# A nanobody against a Bacteroidota carrier domain-containing protein

The target was a carrier domain-containing protein from a Bacteroidota bacterium.

Target sequence: MSDKLKIEEALFAYVKENTYKETDSLTADTMLFVEGIFDSMGFALLLDHLEEAFGVSPDDDDLVEENFESINAIVAFIEKKRLSDS

Starting nanobody, numbered sequentially along the chain: QVKLEESGGGLVQAGRSLRLSCAASEHNVKILNMGWFRQAPGKERESVAVIMVVSGQTSYADSVKGRFTISRDNAKKTLYLQMNSLKPEDTAVYYCAAQLVRSREFDSWGQGTQVTVSS

Here is the predicted structure of the unmutated complex.
């Protein structure tokens, strides 16, 4: 519960700091790639950030849109990977 | 390191269609982008179409927009290029390529498949 909120808050801060797009309308459901918040370089950097900040390194099978399309998706993915990696 | 194998090339009359396939045969690699490139004799290799694996977002060379469609079957890890309304200018060797997450450029290439469009 509070861990989920801390992850979400950290991802909001990361996304706001690592995009050229305006983020005033950013929500946890914003479609990060469709809205142009991230491109392929932004995704590669996001993966580095997930490992550095949350200790999560996605596997090849994890690289699907539903895991990364929004902040909500990434939070759920981080929580899922932490459970399976523990 | 991704091993890529193209198929589906051949000789086809102008105005007809052809579908290229590219099978990726490897395990535990993180693919960022996949794409189709082509090289005509005496010319530099050029990007034709690229798809970002995680998002499905695509980009196309201006010369093929509206005629070619790139797609990927994530379950089969197979890349496709549907080529409609083919022109003699589309004649080239077509290469499947992949860019791994840890690479900043396309670094895995297939052997190429010849597409020849006759008038």
């Amino acid at each position: 519960m509070s861990d989920k909120l801390k992850i979400e808050e950290a991802l909001f801060a990361y996304v706001k700091e690592n995009t050229y797009k305006e983020t005033d309308s950013l929500t946890a459901d914003t479609m990060l790639f469709v809205e142009g918040i991230f491109d392929s370089m932004g995704f590669a950097l996001l993966l580095d950030h997930l490992e550095e900040a949350f200790g999560v390194s996605p596997d090849d099978d994890d690289l699907v849109e539903e895991n990364f399309e929004s902040i909500n998706a990434i939070v759920a993915f981080i929580e899922k990977k932490r459970l399976s990696d523990s | 390191q991704v091993k890529l194998e193209e198929s589906g090339g051949g000789l086809v009359q102008a105005g007809r269609s052809l579908r290229l396939s590219c099978a990726a045969s490897e395990h535990n690699v993180k693919i960022l982008n996949m794409g189709w490139f082509r090289q005509a004799p005496g010319k530099e290799r050029e990007s034709v179409a690229v798809i970002m694996v995680v998002s499905g977002q695509t980009s196309y060379a201006d010369s093929v927009k509206g005629r070619f469609t790139i797609s990927r079957d994530n379950a089969k890890k197979t890349l496709y290029l549907q080529m409609n309304s083919l022109k003699p200018e589309d004649t080239a060797v077509y290469y499947c390529a992949a860019q791994l997450v840890r690479s900043r450029e396309f670094d895995s290439w297939g052997q190429g498949t010849q597409v020849t469009v006759s008038s």

All structures were modelled, and every statement about binding is a prediction drawn from those models rather than a measurement.

## CDR1 and the other binding loops

The first design carried Leu32Ile/Ser55Gly, and predicted binding was reduced relative to the starting nanobody, which served as the reference. The binder's Leu32, in CDR1, had rested against target Ser40, and its Ser55, in CDR2, against target Phe33. The variant could not be placed reliably on the target. Altered branching at 32 or the flexibility of glycine at 55 may have been responsible.

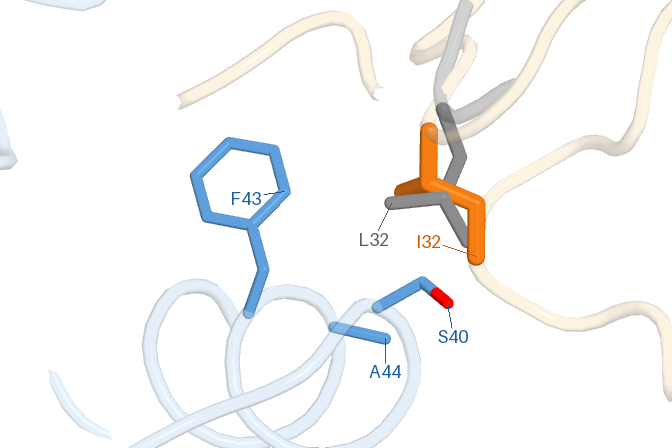
Leu32Ile is shown near target Ser40, Phe43 and Ala44, with the old side chain gray, the new one orange and target residues blue. The close-ups each come from a single predicted structure, whose polar contacts are dashed; the text counts only contacts that most of the models share.

With Val29His/Val54Tyr, the modelled interface deteriorated. Binder Val29 had only grazed target Asp60, but Val54 had lain against the target's Phe43, Val64 and Phe68 and shared a backbone hydrogen bond with its Glu65. No dependable pose emerged. Tyrosine may have been too bulky for this hydrophobic site, although the histidine could also have contributed.

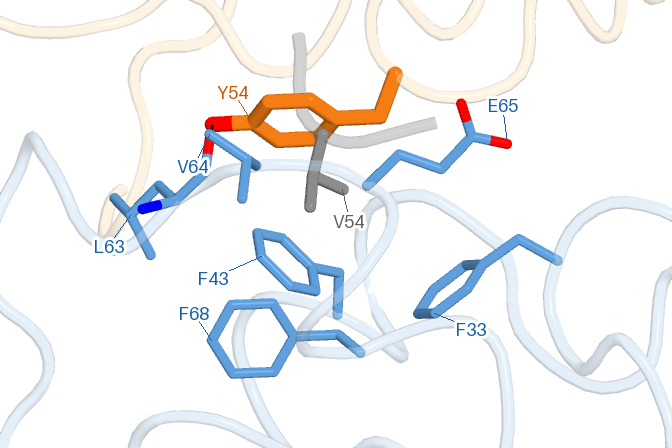
Val54Tyr is shown with target Phe33, Phe43, Leu63, Val64, Glu65 and Phe68.

Val29Ala/Asn33Ser was also expected to be a weaker binder. These CDR1 residues had made only marginal contact, Val29 with target Asp60 and Asn33 with target Ser40. Shortening both left the pose uncertain, a result that such light contacts did not explain.

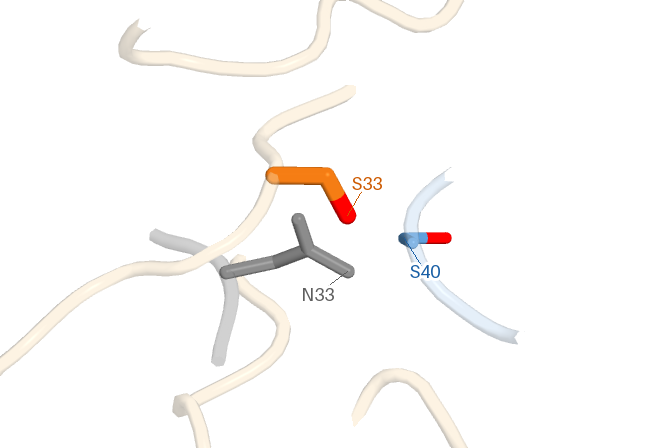
Asn33Ser is shown beside target Ser40.

Computed binding went down with Asn28Arg/Arg104Lys. Binder Asn28 had brushed target Asp60, while Arg104, in CDR3, had no consistent partner at this stage. An arginine near an aspartate might have formed a salt bridge, but the model settled on no clear arrangement. The starting sequence remained the reference.

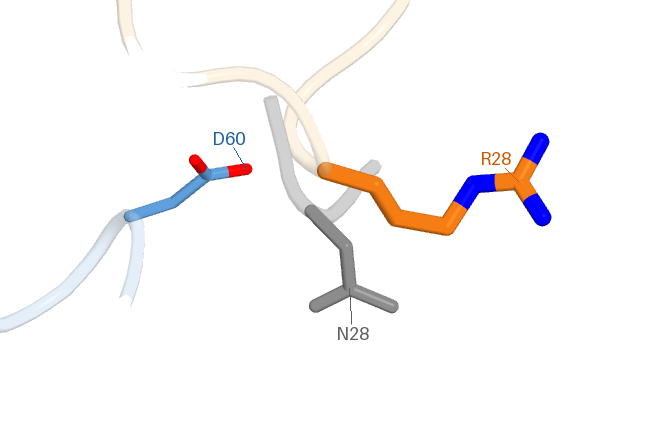
Asn28Arg is shown beside target Asp60.

## CDR2 and the target's aromatic patch

Lys30Gln/Met52Phe was predicted to improve binding. In CDR1, Gln30 kept the lysine's hydrogen bond to the backbone of target Pro58 and its contact with Leu63, gave up a hydrogen bond to target Ser57, and lay against target Asp60. In CDR2, Phe52 met the same target residues as the methionine: Phe33, Asp39, Ser40 and Phe43. A rigid aromatic ring plausibly suited the neighbouring phenylalanines better.

Elsewhere, binder Asn33 gained a hydrogen bond to target Ser40, Val54 lost touch with target Val64 and Phe68, and framework Lys77 lost its salt bridge to target Asp61. Neither mutation could be credited alone, and both entered the new reference.

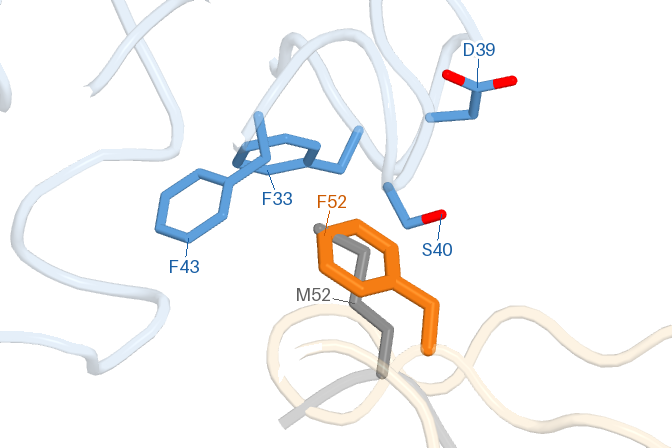
Met52Phe is shown with target Phe33, Asp39, Ser40 and Phe43.

The modelled interface improved greatly with Val54Leu/Ser55Thr. In the reference, binder Val54 had contacted target Phe43 and Glu65. The longer leucine retained these and also reached target Phe33, Leu63 and Val64. Next to it, Thr55 kept the serine's contact with target Phe33 and added Glu65. Each mutation supplied a little more nonpolar surface, which probably filled this largely hydrophobic region more completely. The pair was carried forward as the reference.

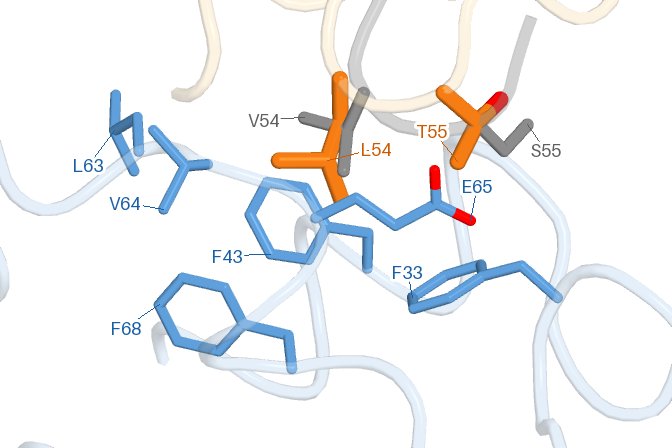
Val54Leu and Ser55Thr are shown among target Phe33, Phe43, Leu63, Val64, Glu65 and Phe68.

Phe52Met/Arg104Tyr sharply reduced predicted binding. Binder Met52 still touched target Phe33, Ser40 and Phe43, but no longer Asp39. Arg104 had by now formed a salt bridge with target Asp48, whereas the uncharged tyrosine merely skimmed target Met41. Binder Gln30 also lost a hydrogen bond that it made to target Asp60 in the reference. New contacts from Leu54 to target Phe68, and from Val101 to target Ala44 and Leu47, apparently did not compensate. The reference was retained.

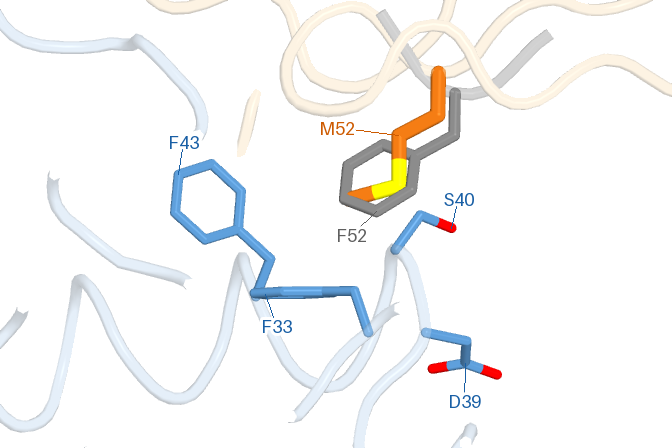
Phe52Met is shown with target Phe33, Asp39, Ser40 and Phe43.

## CDR3 and the helix bearing Asp48

Computed binding went up with Gln99Ala/Arg102Lys, both in CDR3. Binder Gln99 had only grazed target Met41, Arg102 had no persistent contact, and neither replacement engaged the target steadily. The one new contact was between binder Arg104 and target Ala44. The benefit may therefore have been indirect, through the way the loop settled against the helix. This design became the reference.

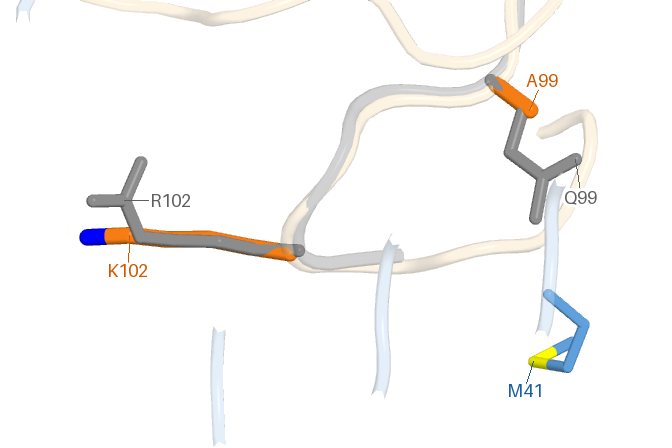
Gln99Ala and Arg102Lys are shown with target Met41.

Leu32Ile/Val101Lys was predicted to impair binding. Binder Ile32 kept the leucine's contacts with target Ser40 and Ala44 and added Phe43. Where Val101 had lightly touched target Ala44 and Leu47, the lysine lay against both and formed a salt bridge with Asp48. Binder Arg104, however, lost its contact with Ala44. The lysine may have competed with the arginine for this stretch of helix, and the added contacts did not amount to a better design.

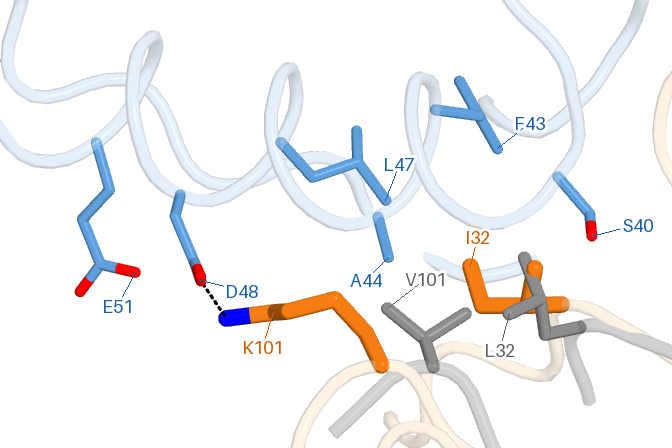
Leu32Ile and Val101Lys are shown with target Ser40, Phe43, Ala44, Leu47, Asp48 and Glu51.

Leu32Ala/Arg104Asn was expected to be a much weaker binder than the reference. Binder Ala32 no longer reached target Ser40 or Ala44. Arg104 had lain along target Met41 and Ala44 while pairing with Asp48, but the short, neutral asparagine kept only Met41. Although binder Val101 moved against Ala44, the helix had lost both nonpolar cover and a charged partner, which probably accounted for the decline.

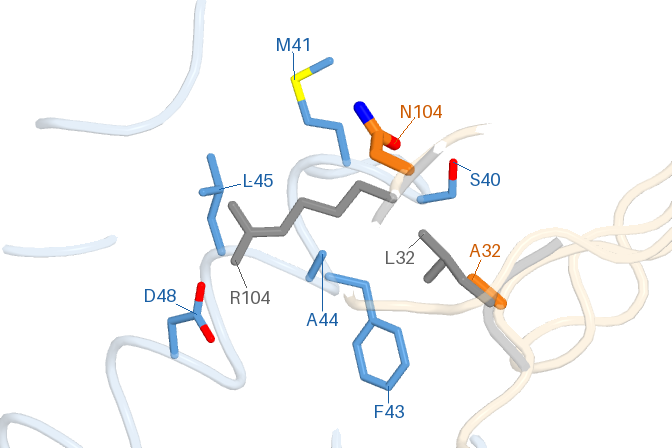
Arg104Asn and Leu32Ala are shown with target Ser40, Met41, Phe43, Ala44, Leu45 and Asp48.

The modelled interface deteriorated markedly with Gln57Ala/Arg104Ile. In CDR2, alanine could not make the hydrogen bond from binder Gln57 to the backbone of target Phe33. Ile104 preserved the packing against target Met41 and Ala44 but not the salt bridge to Asp48. Binder Lys77 gained a salt bridge to target Asp60, yet the result suggested that at least one of the lost polar interactions mattered more. The reference stood.

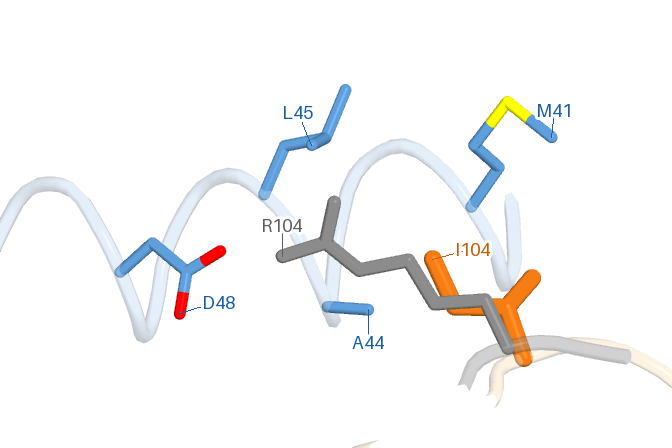
Arg104Ile is shown with target Met41, Ala44, Leu45 and Asp48.

## The contacts around target Ser40 and Phe33

Predicted binding fell steeply with Leu32Lys/Thr55Asn. Binder Leu32 had covered target Ser40 and Ala44, and Thr55 had rested on target Phe33 and Glu65. The variant had no trustworthy pose. A charge against an uncharged part of the helix, or an amide in place of threonine's compact branch, could each have disturbed the fit.

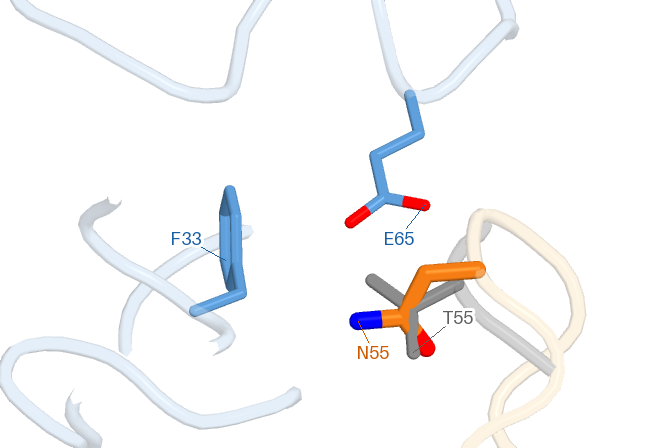
Thr55Asn is shown near target Phe33 and Glu65, with the variant laid onto the reference pose.

Leu32Ile/Leu54Gln likewise brought a large drop in computed binding, and its position on the target was unresolved. Binder Leu54 had sat among target Phe33, Phe43, Leu63, Val64 and Glu65, where burying a polar amide would probably be costly. Ile32 had been compatible with a defined pose alongside Lys101, making glutamine the likelier cause. Still, no design containing Ile32 had matched its reference.

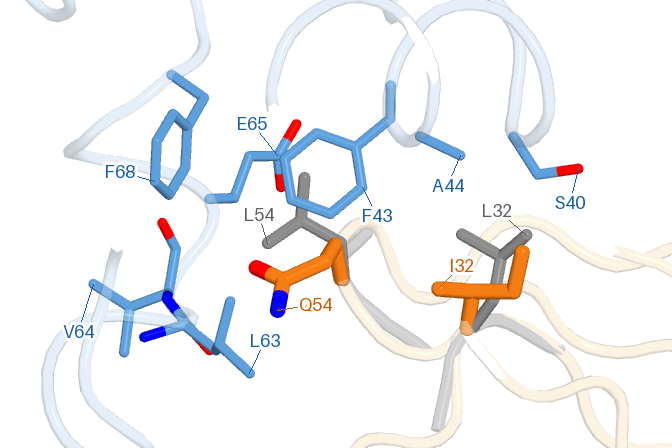
Leu54Gln and Leu32Ile, laid onto the reference pose, are shown with target Ser40, Phe43, Ala44, Leu63, Val64, Glu65 and Phe68.

Phe52Met/Arg104Phe was predicted to impair binding severely. This time binder Met52 retained all the target partners of the phenylalanine: Phe33, Asp39, Ser40 and Phe43. Phe104 lay on target Ala44 and Leu45, giving up Met41 and the salt bridge to Asp48. The lost charge pair was the most visible explanation, although methionine may also have fitted less snugly against the same neighbours.

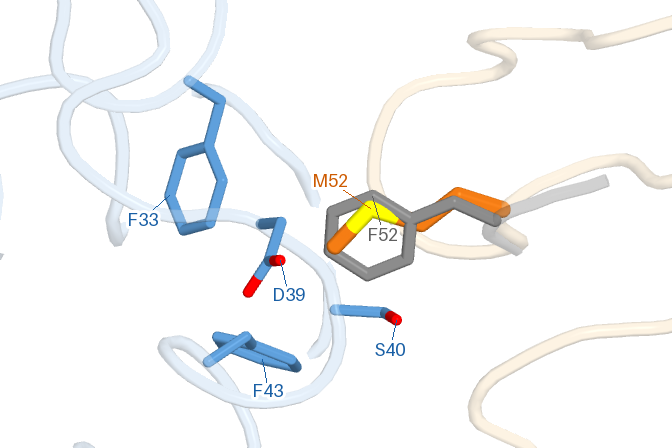
Phe52Met is shown among target Phe33, Asp39, Ser40 and Phe43.

With Leu32Ala/Gln57Ser, predicted binding was greatly reduced, and no reliable complex was obtained. Both mutations shortened binder side chains that had reached the target. Alanine offered little to replace Leu32 against target Ser40 and Ala44, and serine was probably too short to take over the glutamine's hydrogen bond to the backbone of target Phe33.

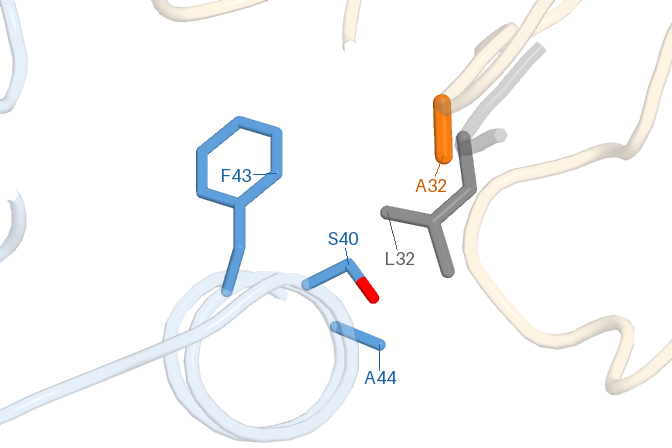
Leu32Ala is shown with target Ser40, Phe43 and Ala44.

Computed binding went down substantially with Gln57Ala/Arg104Ala. Binder Ala57 again lacked the hydrogen bond to target Phe33, and Ala104 touched target Met41 but neither Ala44 nor Asp48. Binder Val101 closed onto target Ala44 and Leu47, and Lys77 paired with target Asp60. As with isoleucine at 104, such gains seemed a poor exchange for the original polar interactions.

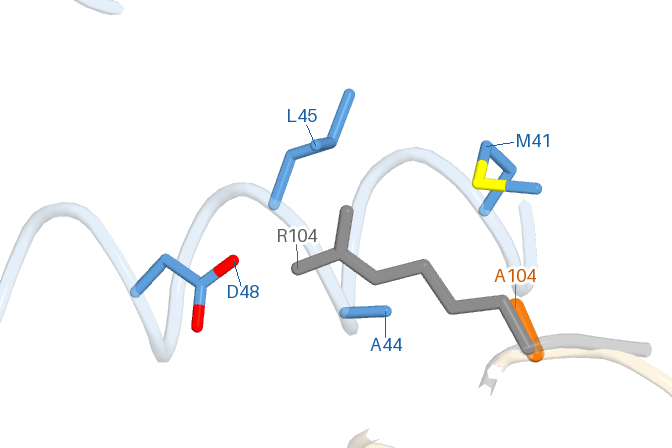
Arg104Ala is shown with target Met41, Ala44, Leu45 and Asp48.

Asn33Phe/Thr55Val was expected to be a far weaker binder. The phenylalanine introduced into CDR1 rested on target Ser40 but could not hydrogen-bond to it as asparagine had. Binder Val55 kept the threonine's contacts with target Phe33 and Glu65. Nearby, binder Leu32 lost target Ala44, and Gln57 lost its bond to the target backbone. Binder Lys77 paired with target Asp60 and Asp61, but Glu26 came close to the like-charged Asp60. The bulky ring may have shifted the whole nanobody, though the valine could not be excluded as a cause.

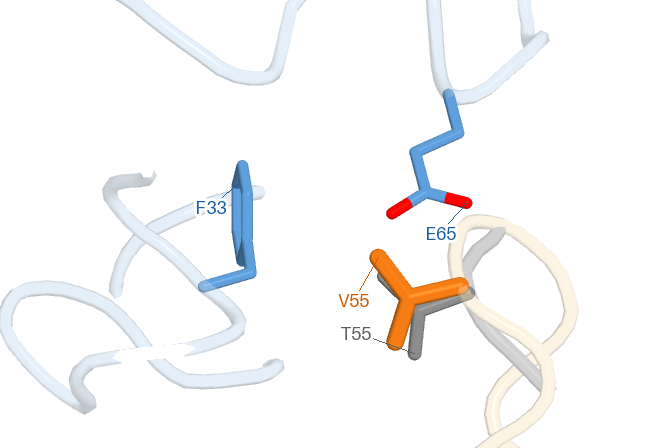
Thr55Val is shown with target Phe33 and Glu65.

## What the target wants from a binder

The best design overall was the standing reference, Lys30Gln/Met52Phe/Val54Leu/Ser55Thr/Gln99Ala/Arg102Lys. Its interface was modelled with confidence, and its predicted binding was greatly improved over the start.

Final sequence: QVKLEESGGGLVQAGRSLRLSCAASEHNVQILNMGWFRQAPGKERESVAVIFVLTGQTSYADSVKGRFTISRDNAKKTLYLQMNSLKPEDTAVYYCAAALVKSREFDSWGQGTQVTVSS

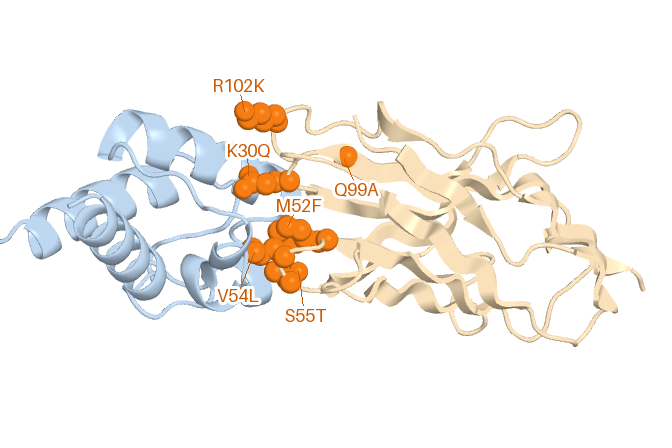
The final complex is shown with the target pale blue, the binder pale orange and the side chains that differ from the start as orange spheres.

Because mutations came in pairs, the preferences at individual positions were inferences. The predictions favored a hydrophobic centre in CDR2: an aromatic ring at binder position 52 against target Phe33 and Phe43, leucine at 54 reaching on to target Leu63 and Val64, and threonine at 55 against target Phe33 and Glu65. In CDR1, they favored leucine at 32 over target Ser40 and Ala44.

Around this centre, they favored polar side chains with specific partners. The binder's Gln30 and Gln57 bonded to the target backbone at Pro58 and Phe33 respectively, and its Asn33 to target Ser40. Binder Arg104 combined a long stem lying over target Met41 and Ala44 with a positive charge for Asp48. Ala99 and Lys102 were favored together despite making no steady contact.

The predictions weighed against shortening, rebranching or charging binder position 32, placing tyrosine or glutamine at 54, replacing Asn33, and truncating Gln57. Every design that replaced Arg104 also fared worse. Extra salt bridges from binder positions 77 or 101 did not rescue designs that had disturbed the central contacts.